A phenylalanine sits on a helical face of spastin, a microtubule-severing enzyme, with greasy side chains beside it and charged ones farther out. That face is our target, and our binder is a nanobody. Every structure here comes from a prediction model, and every effect on binding is presumably a reasonable guess, with nothing measured.

Here is the spastin sequence: MGSMEAERVRVFHKQAFEYISIALRIDEDEKAGQKEQAVEWYKKGIEELEKGIAVIVTGQGEQCERARRLQAKMMTNLVMAKDRLQLLE

And here is the starting nanobody: QVQLVESGGGLVQAGGSLRLACIASGRIFSLYSMAWFRQAPGKEREFVAAIIGSLGTTYYGESVKGRFTISRDNAKNTVYLQMNRLKPEDTAVYFCAAEPMNLGLEFTSKNFDFWGQGTQVTVSS

Structure prediction before any mutation:
């Protein structure tokens, strides 16, 4: 049953989206003392990205194909987020 | 936050070319995916092209593939849209948009957080 796995990917993506968006907003501001806050939000987002990428989606159909494409997008986001985190740490 | 300002629109004959530019404010520009959308009178905003953050991967709407090229210059905080072999159907207001990294599910206007004011492109037959 692939539709349950596809939904899990979407949930992890949504959570990562929220966390990374917060991190970027703080990171953009440049204020002293907020760098650690951005780091923590990036870490939360990265965790959710990794969880979503790890879901095994083997079903067929549009929802499963869409979820696999979303996982590929999450891999791109993961690389970018980890690169930024490394520069901030 | 990120502010976007488009330029380069105008009136051009069919078959001609224009180059749009979008200058973004913000110190982490390379972490934003940038896109162009367009909106003709009475229609919804349509995805035109996108370029993904630091990776530079590009995507195009089907109606513009092979004619339009998106590029970015991270040193100048600028994204460009080179539009060649323009058709009357390309007439629209063109908007620059940004989203953090490549977080949105699809290239729909709902997934982009920041928008420019738009620049008019008119292609006469």
């Amino acid at each position: 049953m692939g539709s349950m796995e596809a939904e899990r990917v979407r949930v992890f993506h949504k959570q990562a989206f929220e966390y990374i968006s917060i991190a970027l907003r703080i990171d953009e501001d440049e204020k002293a003392g907020q760098k650690e806050q951005a780091v923590e939000w990036y870490k939360k987002g990265i965790e959710e990205l990794e969880k979503g990428i790890a879901v095994i989606v083997t079903g067929q159909g549009e929802q499963c194909e869409r979820a696999r494409r979303l996982q590929a997008k999450m891999m791109t986001n993961l690389v970018m987020a980890k690169d930024r985190l490394q520069l901030l740490e | 936050q990120v502010q976007l300002v488009e330029s380069g629109g105008g009136l051009v004959q069919a078959g001609g070319s224009l180059r749009l530019a979008c200058i973004a404010s913000g110190r982490i520009f390379s972490l934003y995916s940038m896109a162009w959308f367009r909106q003709a009178p009475g229609k919804e905003r349509e995805f035109v092209a996108a370029i993904i953050g630091s990776l530079g991967t590009t995507y195009y709407g089907e109606s513009v593939k092979g004619r339009f090229t998106i590029s970015r210059d991270n040193a100048k905080n600028t994204v460009y849209l080179q539009m060649n072999r323009l058709k009357p159907e390309d007439t629209a207001v063109y908007f620059c948009a940004a989203e953090p990294m490549n977080l949105g599910l699809e290239f729909t206007s709902k997934n982009f957080d920041f928008w420019g004011q738009g620049t008019q492109v008119t292609v006469s037959s």

Residues are numbered sequentially along each chain, without an antibody numbering scheme. Each round alters the best design so far, the incumbent, and is compared with it.

We begin in the nanobody's first binding loop, CDR1, with I28K, and computed binding goes down. The isoleucine rests against spastin's Asp27 and Glu28, and its backbone hydrogen-bonds to that glutamate. Lysine sounds like a natural partner for acids, yet the model cannot place this variant with confidence. Perhaps the position needs nonpolar packing more than charge.

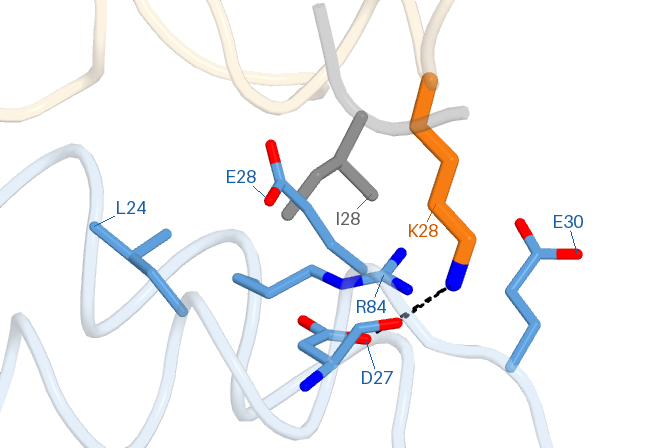
I28K near spastin's Leu24, Asp27 and Glu28, with the old side chain gray, the new one orange and the target's residues blue. Dashes in these pictures mark polar contacts in a single prediction; some don't hold up in repeat predictions, and the text doesn't count them.

Round two pairs L31I in CDR1 with N102R in CDR3, and the pair scores below the incumbent. The binder's Leu31 lies against spastin's Leu24 and Arg84, while its Asn102 hydrogen-bonds to spastin's Lys73 and, through the backbone, to Asn77. No reliable pose emerges. Arginine near a lysine could be repelled, and isoleucine changes the shape, but we cannot separate the two.

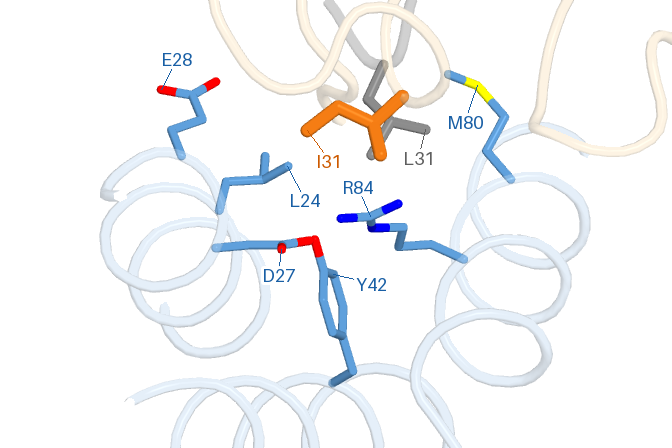
L31I among spastin's Leu24, Tyr42, Met80 and Arg84.

With E106N, in CDR3, computed binding goes down. The glutamate forms a salt bridge with spastin's Arg66, which a neutral asparagine cannot do. That is a tempting explanation, although the variant's pose is too uncertain to confirm it.

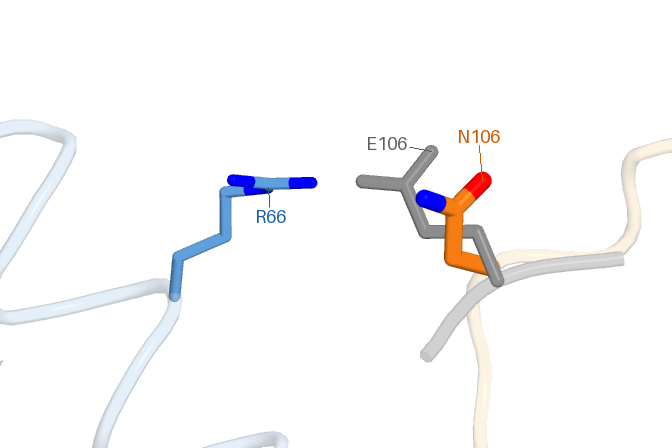
E106N beside spastin's Arg66, with the variant laid onto the earlier design's pose.

Next come P100R and E106G, both in CDR3, and the score is about level, so the incumbent stays. Arginine keeps the proline's contact with spastin's Leu24 but brings a like charge close to Arg25. Glycine gives up the bridge to spastin's Arg66, and its backbone hydrogen-bonds to Lys73. So that bridge can be spared, at least in this combination.

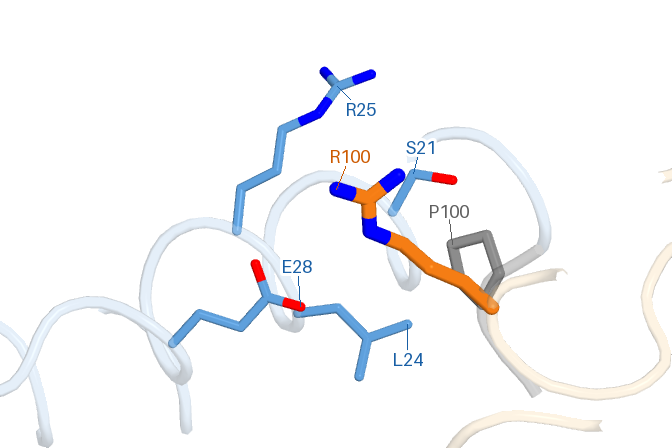
P100R near spastin's Ser21, Leu24, Arg25 and Glu28.

Back in CDR1, L31W scores below the incumbent. Where leucine fits against spastin's Leu24 and Arg84, tryptophan leaves us without a trustworthy pose. Its double ring may be the wrong shape for that space.

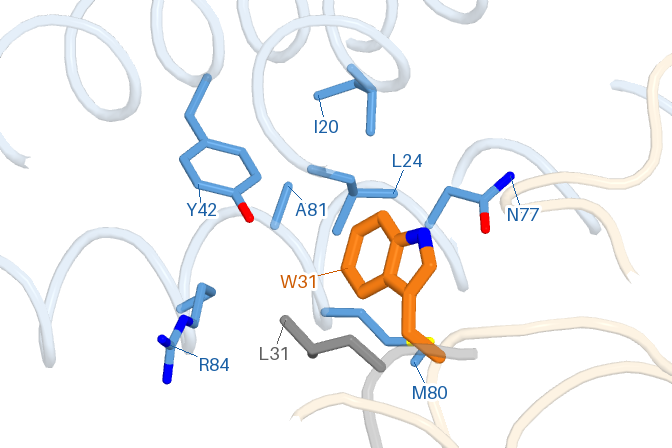
L31W among spastin's Ile20, Leu24, Tyr42, Met80 and Arg84.

In CDR2 we try S54Y, and computed binding hardly moves. Serine only grazes spastin's Met80, whereas tyrosine leans on Met80 and Asp83 and hydrogen-bonds to the aspartate. Added contacts need not add up to a better design, and we keep the serine.

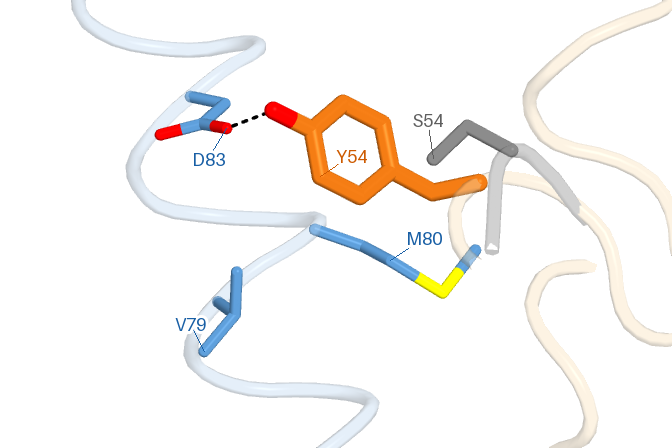
S54Y beside spastin's Val79, Met80 and Asp83.

Round seven is N102T, which scores about even with the incumbent. Threonine keeps the backbone hydrogen bond to spastin's Asn77 but loses the asparagine's hold on Lys73. Elsewhere, the binder's Ile28 picks up spastin's Leu24. A small polar side chain seems tolerable here, but it is not carried forward.

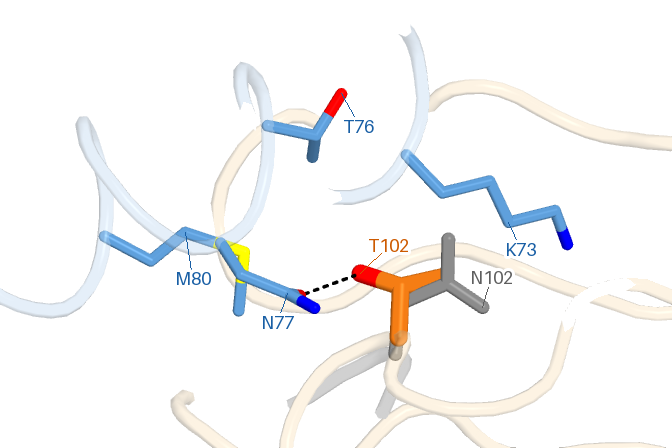
N102T near spastin's Lys73, Thr76, Asn77 and Met80.

Now take I28L in CDR1 together with L105E in CDR3. Computed binding goes up, and we have a new incumbent. Leucine still rests on spastin's Asp27 and Glu28, though without the backbone hydrogen bond, and glutamate still lies against spastin's Leu70. The binder's Pro100 also gains contact with spastin's Ser21. An acid may suit the basic residues around Leu70, but neither replacement can claim the gain alone.

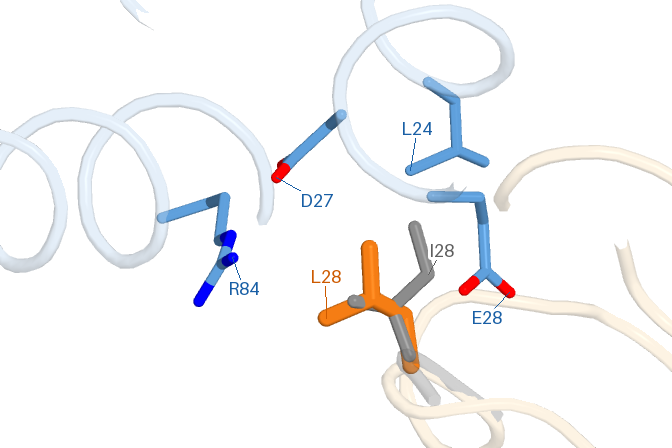
I28L near spastin's Leu24, Asp27, Glu28 and Arg84.

At the same CDR1 position, L28H sends computed binding down. Leucine's packing against spastin's Asp27 and Glu28 gives way to a complex the model is unsure of. Taken with the lysine result, this suggests that an aliphatic side chain serves best here, despite the acidic neighbours.

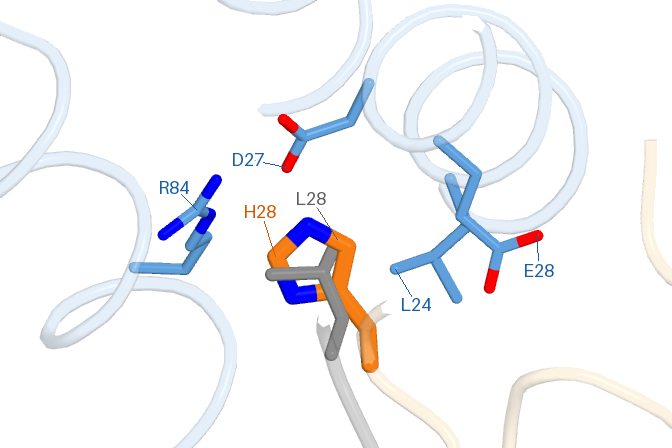
L28H near spastin's Leu24, Asp27, Glu28 and Arg84.

Toward the end of CDR3, D113Q scores above the incumbent and takes its place. Aspartate merely brushes spastin's Arg25, while the longer, neutral glutamine hydrogen-bonds to Ser21. The binder's Leu28 also reaches spastin's Leu24, and its Asn102 bonds to Thr76. A well-placed polar group is plausibly worth more than a charge that hardly meets its partner.

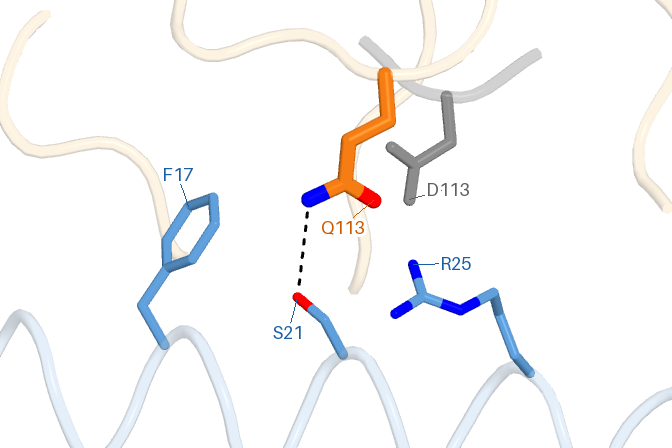
D113Q near spastin's Phe17, Ser21 and Arg25.

At the other end of CDR3 comes E99V. Computed binding goes up, and the valine is kept. Glutamate makes only glancing contact with spastin's Lys73, whereas valine sits against Phe17, the phenylalanine we opened with. Covering an aromatic ring with a nonpolar group probably outweighs the contact lost between the binder's Tyr32 and spastin's Glu28.

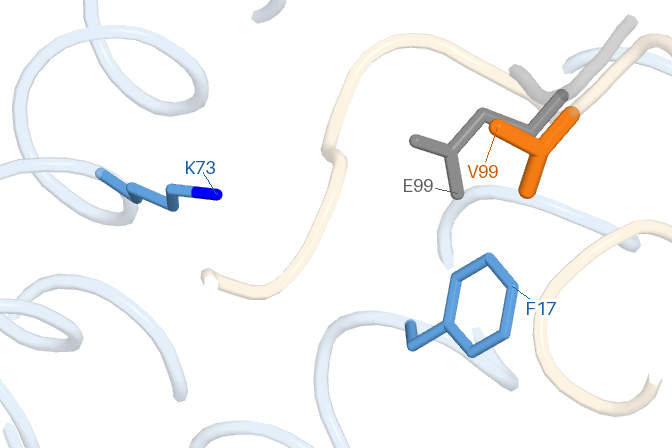
E99V beside spastin's Phe17 and Lys73.

Round twelve is Y32D, in CDR1, and it scores far below the incumbent. The tyrosine lies on spastin's Leu24 and hydrogen-bonds to Glu28; with aspartate there is no dependable pose. We remove a ring and put an acid near an acid, and either could hurt.

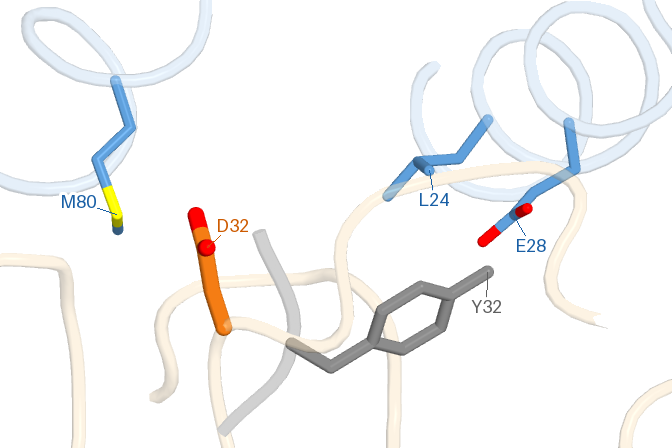
Y32D near spastin's Leu24, Glu28 and Met80, with the variant laid onto the earlier design's pose.

What about Y32T? Computed binding goes down steeply here too, and the pose is again uncertain. Threonine is neutral, so repulsion cannot explain both results. More likely, neither short side chain can stand in for the ring on spastin's Leu24 or reach across to Glu28.

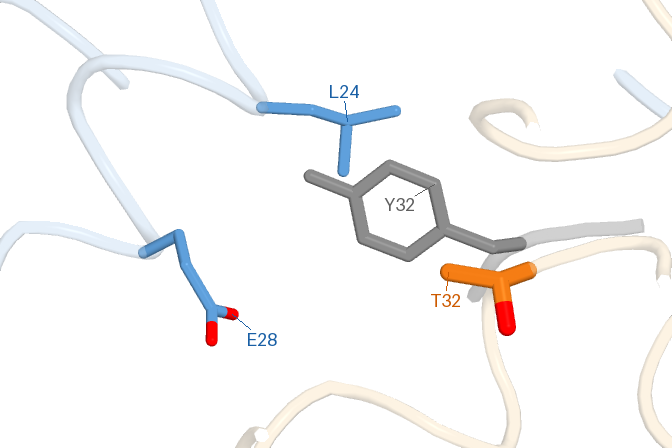
Y32T beside spastin's Leu24 and Glu28.

Returning to CDR3, N102Y scores far below the incumbent. The tyrosine keeps the asparagine's backbone bond to spastin's Asn77, and it both touches and hydrogen-bonds to Lys73. The binder's Gln113 does lose its bond to spastin's Ser21, so the bulky ring may disturb the loop, but the contacts do not explain so large a drop.

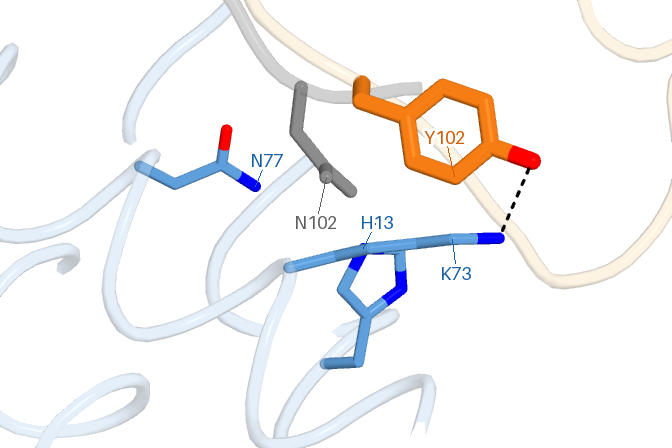
N102Y near spastin's His13, Lys73 and Asn77.

With G53A, in CDR2, computed binding goes up, and the alanine joins the incumbent. Glycine has no steady partner; alanine just reaches spastin's Met80, and the binder's Ser54 now settles against that methionine. In exchange, the binder's Tyr32 loses its hydrogen bond to spastin's Glu28, and its Leu55 leaves Thr76. The added methyl may steady the loop over Met80. Notice, too, that Tyr32's hydrogen bond appears dispensable, which points toward its ring.

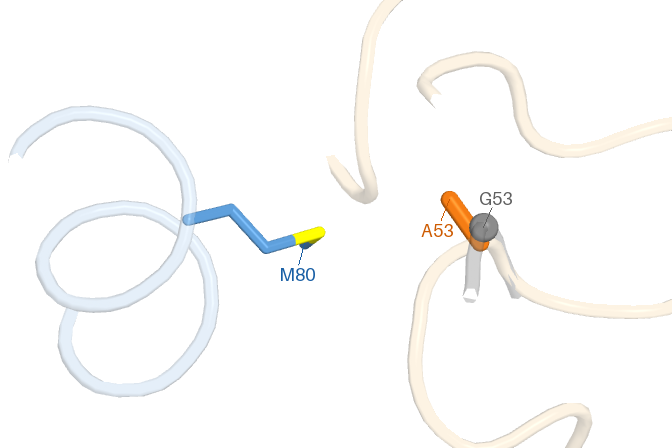
G53A beside spastin's Met80.

Then N102G, in CDR3, scores below the incumbent. Asparagine rests on spastin's Lys73 and bonds through its backbone to Asn77, while glycine scarcely meets Asn77 at all. The binder's Ala53 moves in on spastin's Met80, evidently without making up the difference. With threonine tolerated and tyrosine costly, a modest side chain may be what holds this backbone in place.

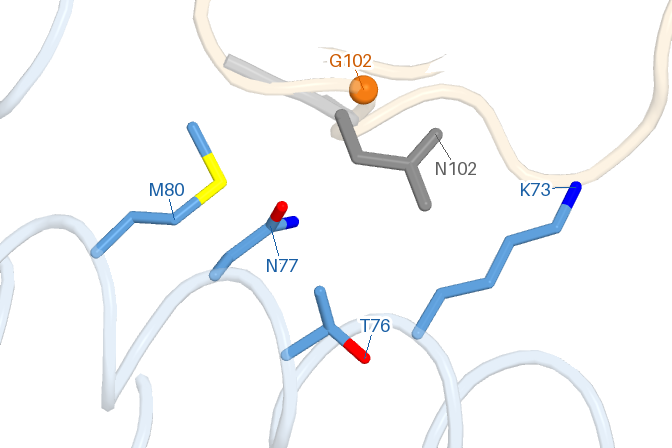
N102G near spastin's Lys73, Thr76, Asn77 and Met80.

One position along, L103F takes computed binding up and is carried forward. Leucine contacts spastin's Phe17, Ile20 and Asn77, with a backbone hydrogen bond to His13. Phenylalanine trades that bond for packing on His13, keeps the other partners and extends to Ala16 and Leu49. The binder's Pro100 gains spastin's Phe17, although its Met101 loses Leu24 and its Glu105 loses a backbone bond to Lys73. The larger ring seems to fill this mostly greasy hollow better.

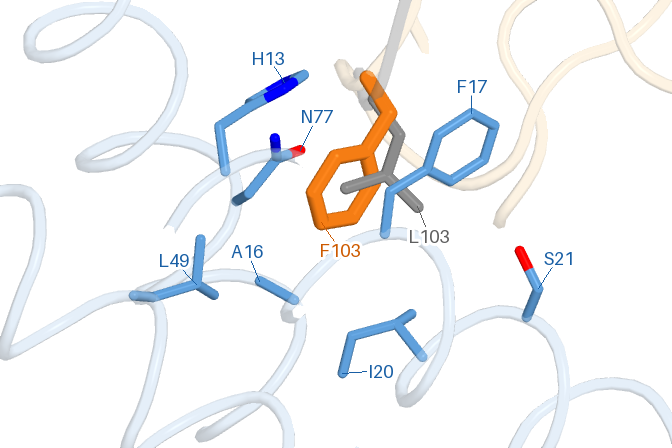
L103F among spastin's His13, Ala16, Phe17, Ile20, Leu49 and Asn77.

That gives us the best design overall, carrying I28L, G53A, E99V, L103F, L105E and D113Q. It scores far above the starting nanobody, and its predicted interface is a confident one.

Here is its sequence: QVQLVESGGGLVQAGGSLRLACIASGRLFSLYSMAWFRQAPGKEREFVAAIIASLGTTYYGESVKGRFTISRDNAKNTVYLQMNRLKPEDTAVYFCAAVPMNFGEEFTSKNFQFWGQGTQVTVSS

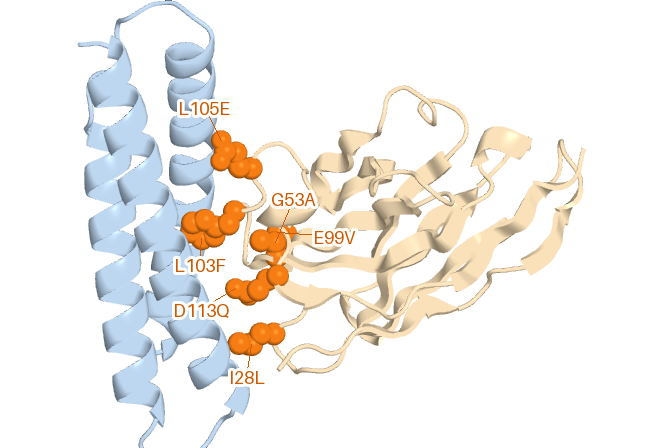
The whole final complex, with spastin pale blue, the nanobody pale orange and the side chains that differ from the start shown as orange spheres.

So what does spastin want from a binder? The predictions favor a nonpolar centre supplied by CDR3. The binder's Phe103 fills the hollow by spastin's Phe17, Ile20 and Leu49, its Val99 and Pro100 cover Phe17, and its Met101 lies on Ile20, Met80 and Ala81. In CDR2, the small Ala53 and Ser54 are enough to meet spastin's Met80. In CDR1, the predictions favor leucines at 28 and 31 and keeping the tyrosine at 32.

Around that centre, the modelled interface uses matched polar partners. The binder's Asn102 hydrogen-bonds to spastin's Lys73, Thr76 and Asn77, and its Gln113 to Ser21. At one edge, the binder's Arg27, never varied here, forms salt bridges with spastin's Asp27 and Glu30. At the other, its Glu105 and Glu106 pair with spastin's Arg66, and Glu106 with Arg69 as well.

The predictions argue against lysine or histidine at binder position 28, tryptophan at 31, short polar side chains at 32, tyrosine or glycine at 102, and asparagine at 106. What they favor is snug nonpolar packing around spastin's Phe17, with the binder's charges out at the edges.